The surface in question, on an archaeal PPC domain-containing protein, is made up of a short helix rich in acidic residues, the N-terminal strand, and neighboring strands and loops. The binder that covers it is an antibody Fv.

Target sequence: MEYIVSDKDVFVRLDPGEEIHESIRSLSDEGIESAIITSGIGRIHDAEVAYLDAEGVYQKTKYSGPVELLSTQGNLCPGPDGPFTHIHIVMSDDDMNVLGGHLFSATVTVTAEIHLRILADGVKPNMMCRVAGDGAFVKLELRRD

Starting design: VH: QVQLQESGPGLVKPSETLSLTCTVSGFIVSQKVWHWVRQAPGKGLEWLGVINVLRRTYYNTPFTSRLTISVDTSKNQFSLKLSSVTAADTAVYYCARLRTLKGTHWGQGTLVTVSS VL: EIVLTQSPDFQSVTPKEKVTITCRASQSAGKSLHWYQQKPDQSPKLLIKHVSTLVSGIPSRFSGSGSGTDFTLTINSLEAEDAATYYCQQSFSSIITFGQGTKLEIK

All structures and binding changes here are computed predictions, with nothing measured at the bench. Numbering runs sequentially along each chain, not by an antibody scheme. Binder residues are marked heavy or light, and unmarked residues belong to the target. Each variant is compared with the reference, the best design so far.

## Variant 1: heavy 101

Taken on its own, heavy p.Leu101Tyr appears to favor predicted binding greatly. The starting design has no reliably modelled placement, so there are no old contacts to compare. The new CDR-H3 tyrosine lies against Arg25, Ser26, Asp29 and Pro83, and its backbone hydrogen-bonds to Asp29. Its broad ring plausibly helps seat the loop on the helix. The mutation is kept.

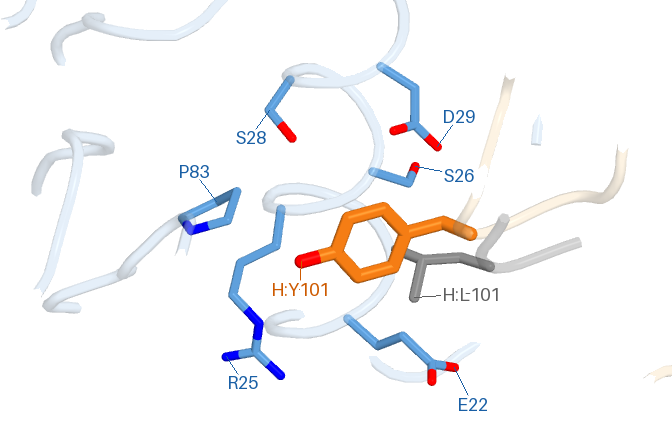
Heavy p.Leu101Tyr, old side chain gray and new orange, with target Arg25, Ser26, Asp29 and Pro83 in blue. The close-ups each come from a single predicted structure, whose polar contacts are dashed; a bond that most other predictions lack is treated as absent in the text.

## Variant 2: heavy 33

Incorporating heavy p.Val33Ala is expected to boost affinity greatly. Either residue at this CDR-H1 position touches Glu30 and bonds to it through the backbone. Elsewhere, heavy Val53 gains a backbone hydrogen bond with Glu30 and heavy Lys102 reaches Ser26, though heavy Gln31 loses a bond to Tyr3. The smaller side chain may let the loops settle closer. Alanine is carried forward.

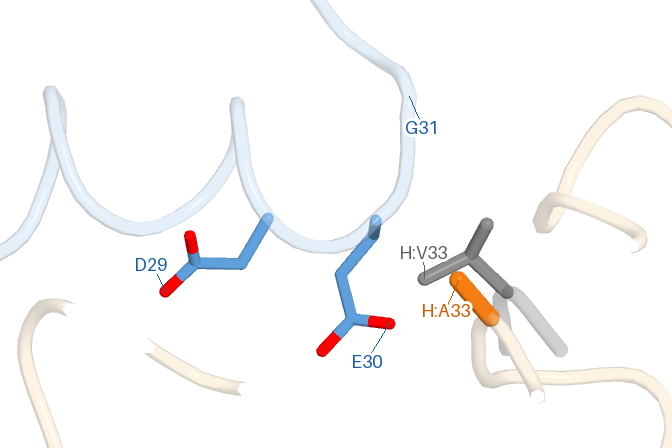
Heavy p.Val33Ala beside Asp29, Glu30 and Gly31.

## Variant 3: heavy 31

When heavy p.Gln31Ile is introduced into the reference, modelled binding declines. Glutamine touches Ile4 and hydrogen-bonds to the Val5 backbone, whereas isoleucine offers only a backbone bond to Tyr3. This strand probably suits a side chain that can pair with its polar backbone. Glutamine stays.

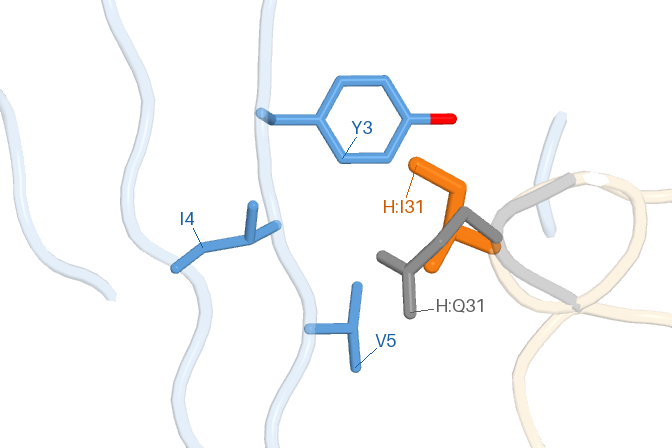
Heavy p.Gln31Ile with Tyr3, Ile4 and Val5.

## Variant 4: heavy 32 and 101

For heavy p.Lys32Arg/p.Tyr101Ile, the computed result is parity with the reference. Arginine bonds to the Tyr3 backbone instead of its side chain and also touches Glu30. Isoleucine contacts Ser23 and Ser26, giving up Arg25, Asp29 and Pro83. New contacts, including a salt bridge from light Lys49 to Glu22, may compensate. Neither mutation is kept.

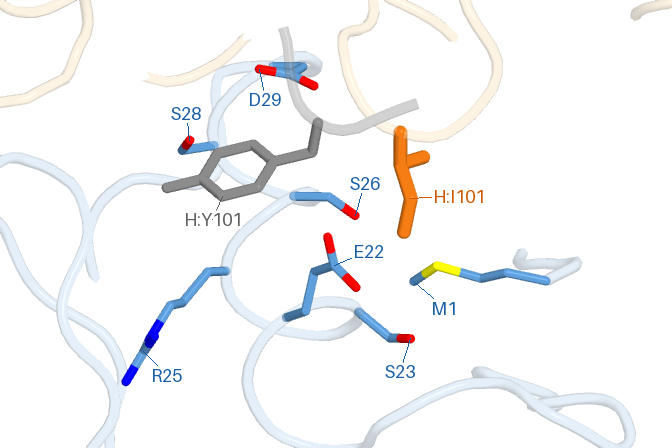
Heavy p.Tyr101Ile near Ser23, Arg25, Ser26 and Asp29.

## Variant 5: heavy 100

By itself, heavy p.Thr100Leu appears binding-neutral in the prediction. The threonine hydroxyl's hydrogen bond to Asp29 disappears, but the backbone bond survives, suggesting that the hydroxyl is dispensable. The reference is unchanged.

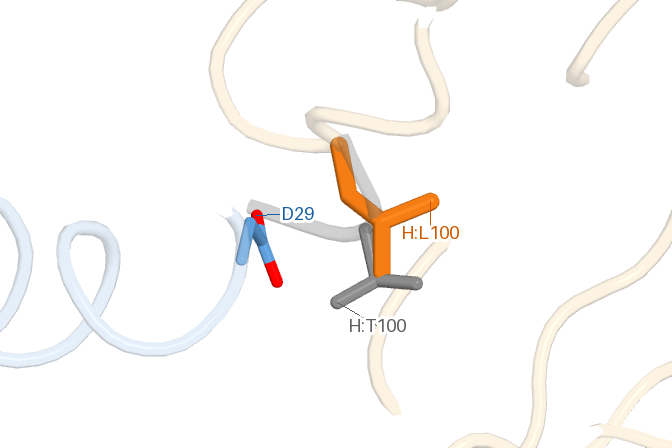
Heavy p.Thr100Leu next to Asp29.

## Variant 6: light 94

Incorporating light p.Ser94Asp is not expected to alter affinity. This CDR-L3 serine only grazes Glu33, and aspartate puts a like charge beside it. The contacts do not explain why this carries no evident cost. The mutation is set aside.

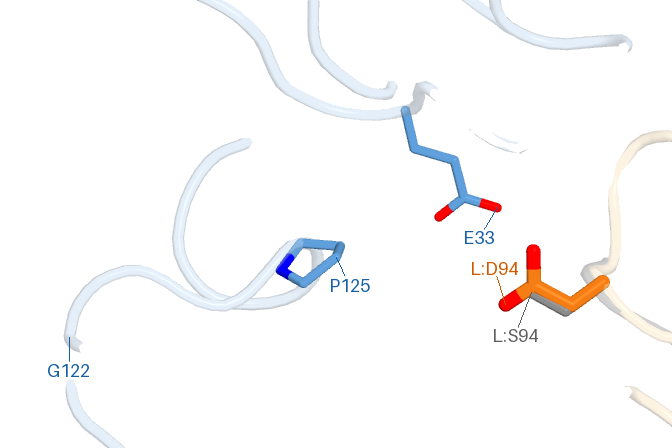
Light p.Ser94Asp with Glu33, Gly122 and Pro125.

## Variant 7: heavy 56 and light 32

When heavy p.Arg56Tyr/light p.Ser32Glu enters the reference, predicted binding holds steady. Tyrosine retains the arginine's contact with Val123 and adds Gly122. Glutamate exchanges the serine's hydrogen bond to the Asp81 backbone for packing against Gly82 and Pro83. Neither is carried forward.

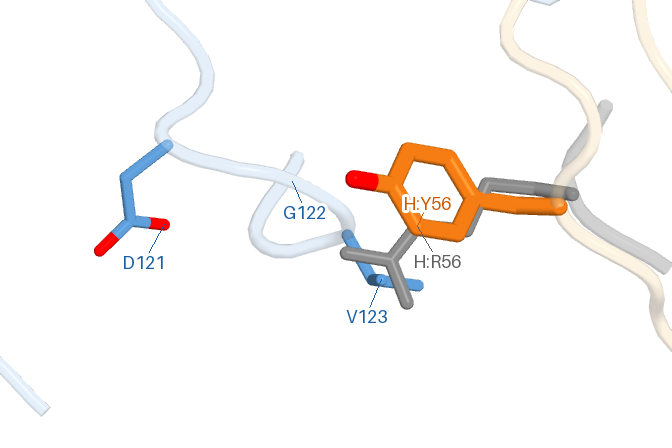
Heavy p.Arg56Tyr beside Asp121, Gly122 and Val123.

## Variant 8: heavy 97 and 99

For heavy p.Arg97His/p.Arg99Asn, computed binding shows a gain over the reference. Histidine replaces a salt bridge to Glu30 with a hydrogen bond. Asparagine preserves the contact with Asp29 and adds hydrogen bonds to Glu30 and the Ser26 backbone. Although the helix is acidic, compact polar groups seem to fit here better than a pair of long cations. Both mutations are kept, and their separate contributions are unknown.

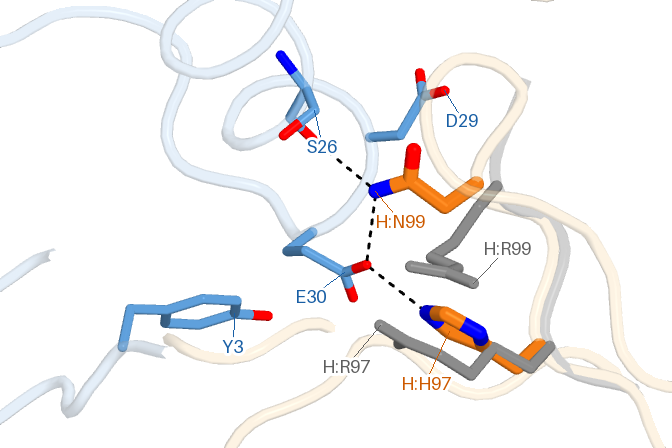
Heavy p.Arg97His/p.Arg99Asn with Tyr3, Ser26, Asp29 and Glu30.

## Variant 9: heavy 53

Taken alone, heavy p.Val53Leu appears neutral for modelled binding. Both CDR-H2 side chains rest against Val5, Glu30 and Ile32, and the backbone bond with Glu30 persists. This largely nonpolar patch seems to accept either size. Valine remains.

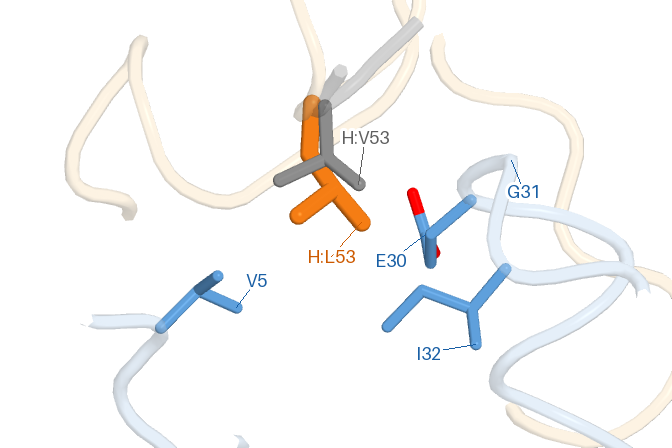
Heavy p.Val53Leu among Val5, Glu30 and Ile32.

## Variant 10: heavy 102

Incorporating heavy p.Lys102Leu is predicted to leave affinity about the same. Lysine forms a salt bridge with Glu18, hydrogen-bonds to Ser23 and lies along Met1 and Ser26, while leucine merely brushes the target. New contacts from heavy Tyr101 to Met1 and Glu18 may offset the loss, so a well-connected residue need not be essential. Lysine stays.

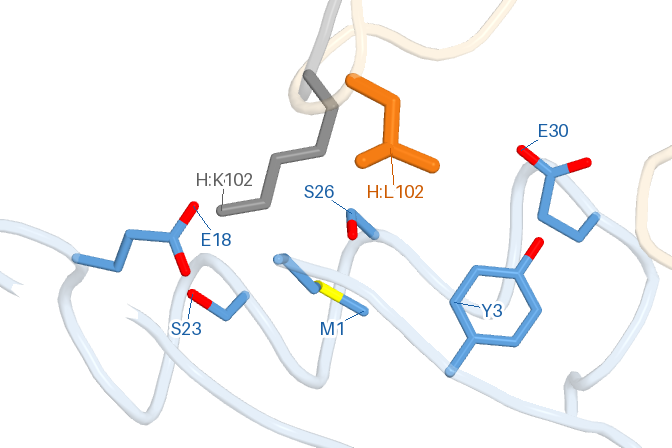
Heavy p.Lys102Leu with Met1, Glu18, Ser23 and Ser26.

## Variant 11: heavy 56 and 102

With heavy p.Arg56Met/p.Lys102Arg in the reference, computed binding holds steady. Methionine gives up the packing and backbone hydrogen bond at Gly122 and finds no lasting partner. The new arginine preserves the Glu18 salt bridge but lets go of Ser23. The pair is not adopted.

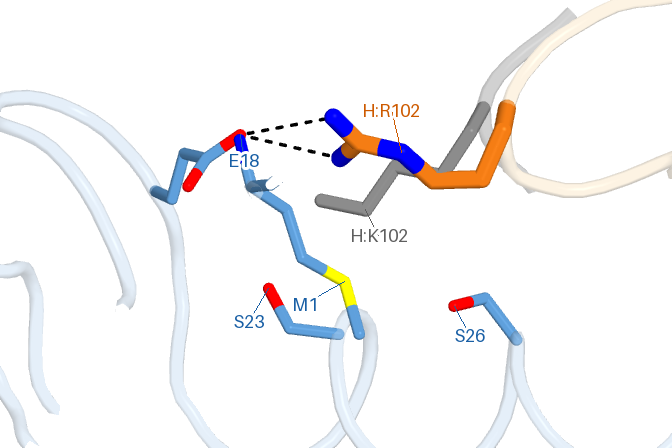
Heavy p.Lys102Arg near Met1, Glu18, Ser23 and Ser26.

## Variant 12: heavy 100 and light 92

For heavy p.Thr100Lys/light p.Phe92Asn, predicted binding shows a loss relative to the reference. Lysine keeps only the backbone bond to Asp29. Asparagine abandons the phenylalanine's packing against Pro80, Asp81 and Gly82, and light Lys31 and light Ser32 lose their bonds to Asp81. Since leucine is tolerated at heavy 100, the missing ring is the likelier cause, though neither mutation is tested alone. Both are dropped.

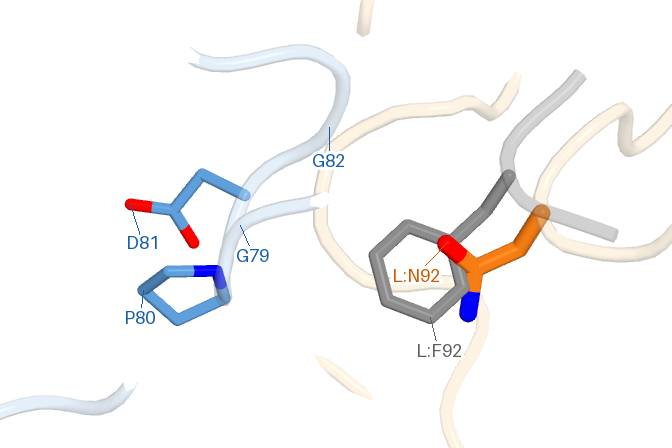
Light p.Phe92Asn beside Pro80, Asp81 and Gly82.

## Variant 13: heavy 102 and light 92

Taken as a pair, heavy p.Lys102Pro/light p.Phe92Asn appears to disfavor modelled binding. Proline loses all the lysine's contacts, and asparagine only skims Gly82. Losing the ring again accompanies a decline, but proline may also constrain CDR-H3. The reference stands.

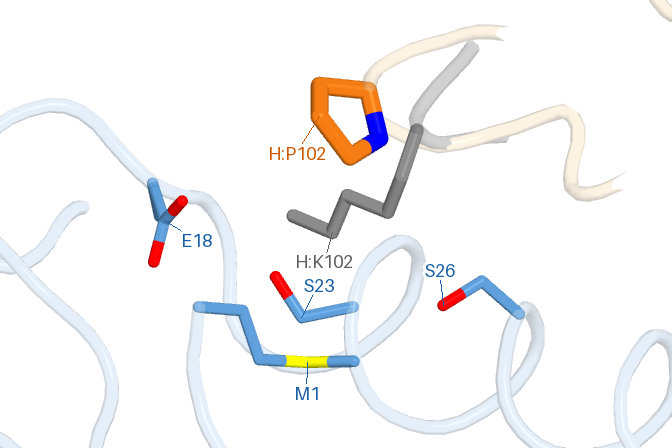
Heavy p.Lys102Pro with Met1, Glu18, Ser23 and Ser26.

## Variant 14: heavy 53 and light 92

Incorporating heavy p.Val53Pro/light p.Phe92Asp is expected to reduce affinity. Proline, which has no amide hydrogen, loses the backbone bond with Glu30 and touches only Val5. Aspartate makes no stable contact where phenylalanine covers Pro80 to Gly82, and Asp81 may repel it. Either mutation could be responsible, and neither is kept.

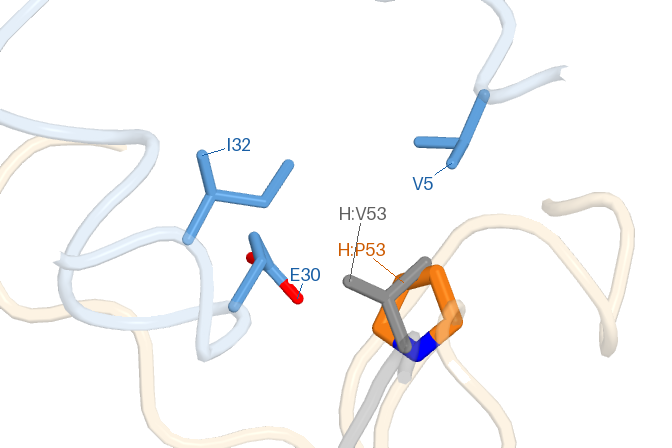
Heavy p.Val53Pro near Val5, Glu30 and Ile32.

## Variant 15: heavy 56

When heavy p.Arg56Gln is introduced, predicted binding is essentially unchanged. Glutamine packs less against Gly122 but still hydrogen-bonds to its backbone. As the tyrosine and methionine variants also suggest, a positive charge seems unnecessary here. Arginine remains.

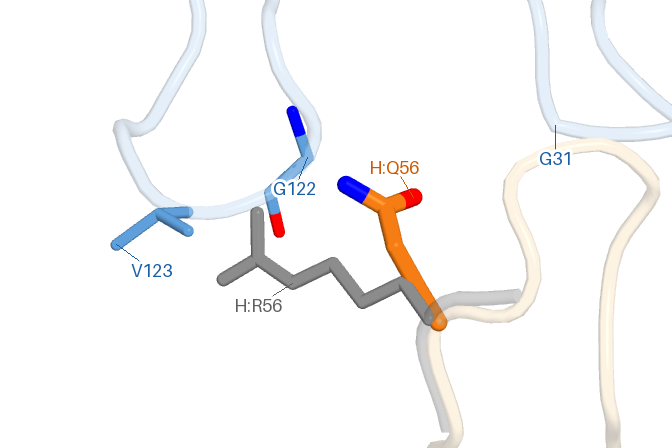
Heavy p.Arg56Gln with Gly31, Gly122 and Val123.

## Variant 16: heavy 102 and light 32

For heavy p.Lys102Leu/light p.Ser32Met, computed binding is level with the reference. Leucine again replaces the lysine's bonds to Glu18 and Ser23 with glancing contacts. In CDR-L1, methionine trades the bond to the Asp81 backbone for packing against Gly82 and Pro83. This pair is not adopted.

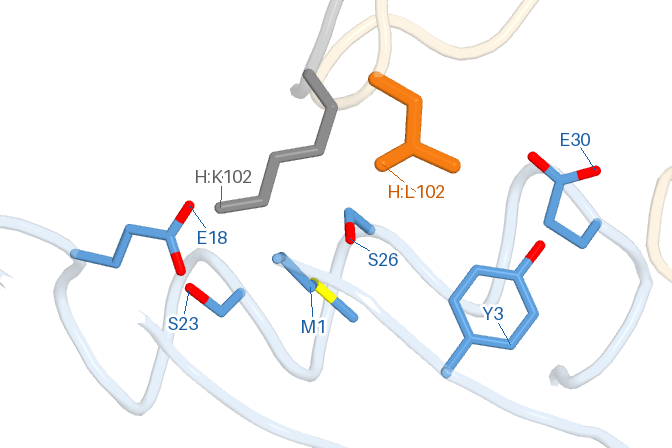
Heavy p.Lys102Leu among Met1, Tyr3, Glu18 and Glu30.

## Variant 17: light 32 and 94

Taken together, light p.Ser32Met/p.Ser94Arg appears to favor predicted binding. Methionine again leaves Asp81 for Gly82 and Pro83. Where serine hardly reaches Glu33, arginine forms a salt bridge with it, touches Gly122 and hydrogen-bonds to the Lys124 backbone. Heavy Arg56 shifts its bond to the Asp121 backbone, and heavy Tyr58 bonds to that of Gly122. Arginine is the likelier contributor, given variant 16, but no variant isolates it. Both mutations are kept.

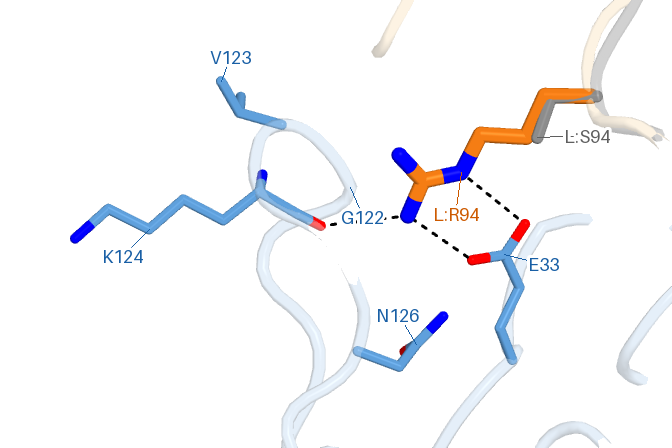
Light p.Ser94Arg with Glu33, Gly122 and Lys124.

## What the target asks of a binder

Variant 17 is the best design overall, with predicted binding far above the start. It carries heavy p.Val33Ala/p.Arg97His/p.Arg99Asn/p.Leu101Tyr and light p.Ser32Met/p.Ser94Arg.

Final design: VH: QVQLQESGPGLVKPSETLSLTCTVSGFIVSQKAWHWVRQAPGKGLEWLGVINVLRRTYYNTPFTSRLTISVDTSKNQFSLKLSSVTAADTAVYYCAHLNTYKGTHWGQGTLVTVSS VL: EIVLTQSPDFQSVTPKEKVTITCRASQSAGKMLHWYQQKPDQSPKLLIKHVSTLVSGIPSRFSGSGSGTDFTLTINSLEAEDAATYYCQQSFSRIITFGQGTKLEIK

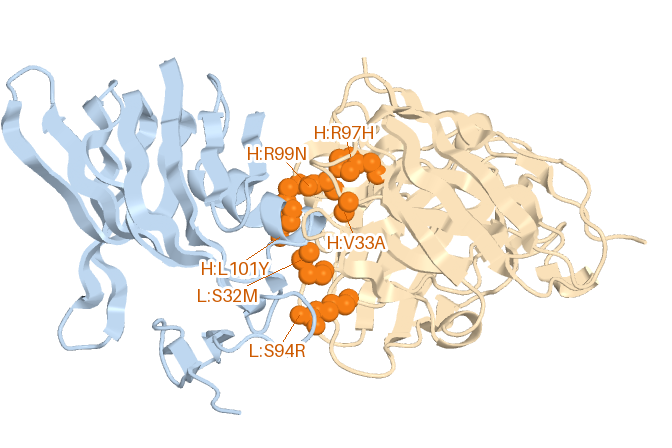
The final complex, with the target pale blue, the binder pale orange and side chains that differ from the start as orange spheres.

The predictions favor an interface centered on the helix, especially Asp29 and Glu30. They prefer a small residue at heavy 33, compact hydrogen-bonding side chains at heavy 97 and 99, and tyrosine over leucine at heavy 101, although isoleucine serves alongside heavy Arg32. Beside the helix, they favor glutamine at heavy 31 for the Val5 backbone, and valine or leucine at heavy 53, whose backbone can pair with Glu30.

On the light chain, the favored side chains are phenylalanine at 92, against Pro80 to Gly82, and arginine at 94, facing Glu33, together with methionine at 32. Heavy 56, 100 and 102 tolerate some substitution, with no predicted gain. The predictions argue against isoleucine at heavy 31 and against combinations that replace the ring at light 92 with a small polar group, including those that put proline at heavy 53 or 102.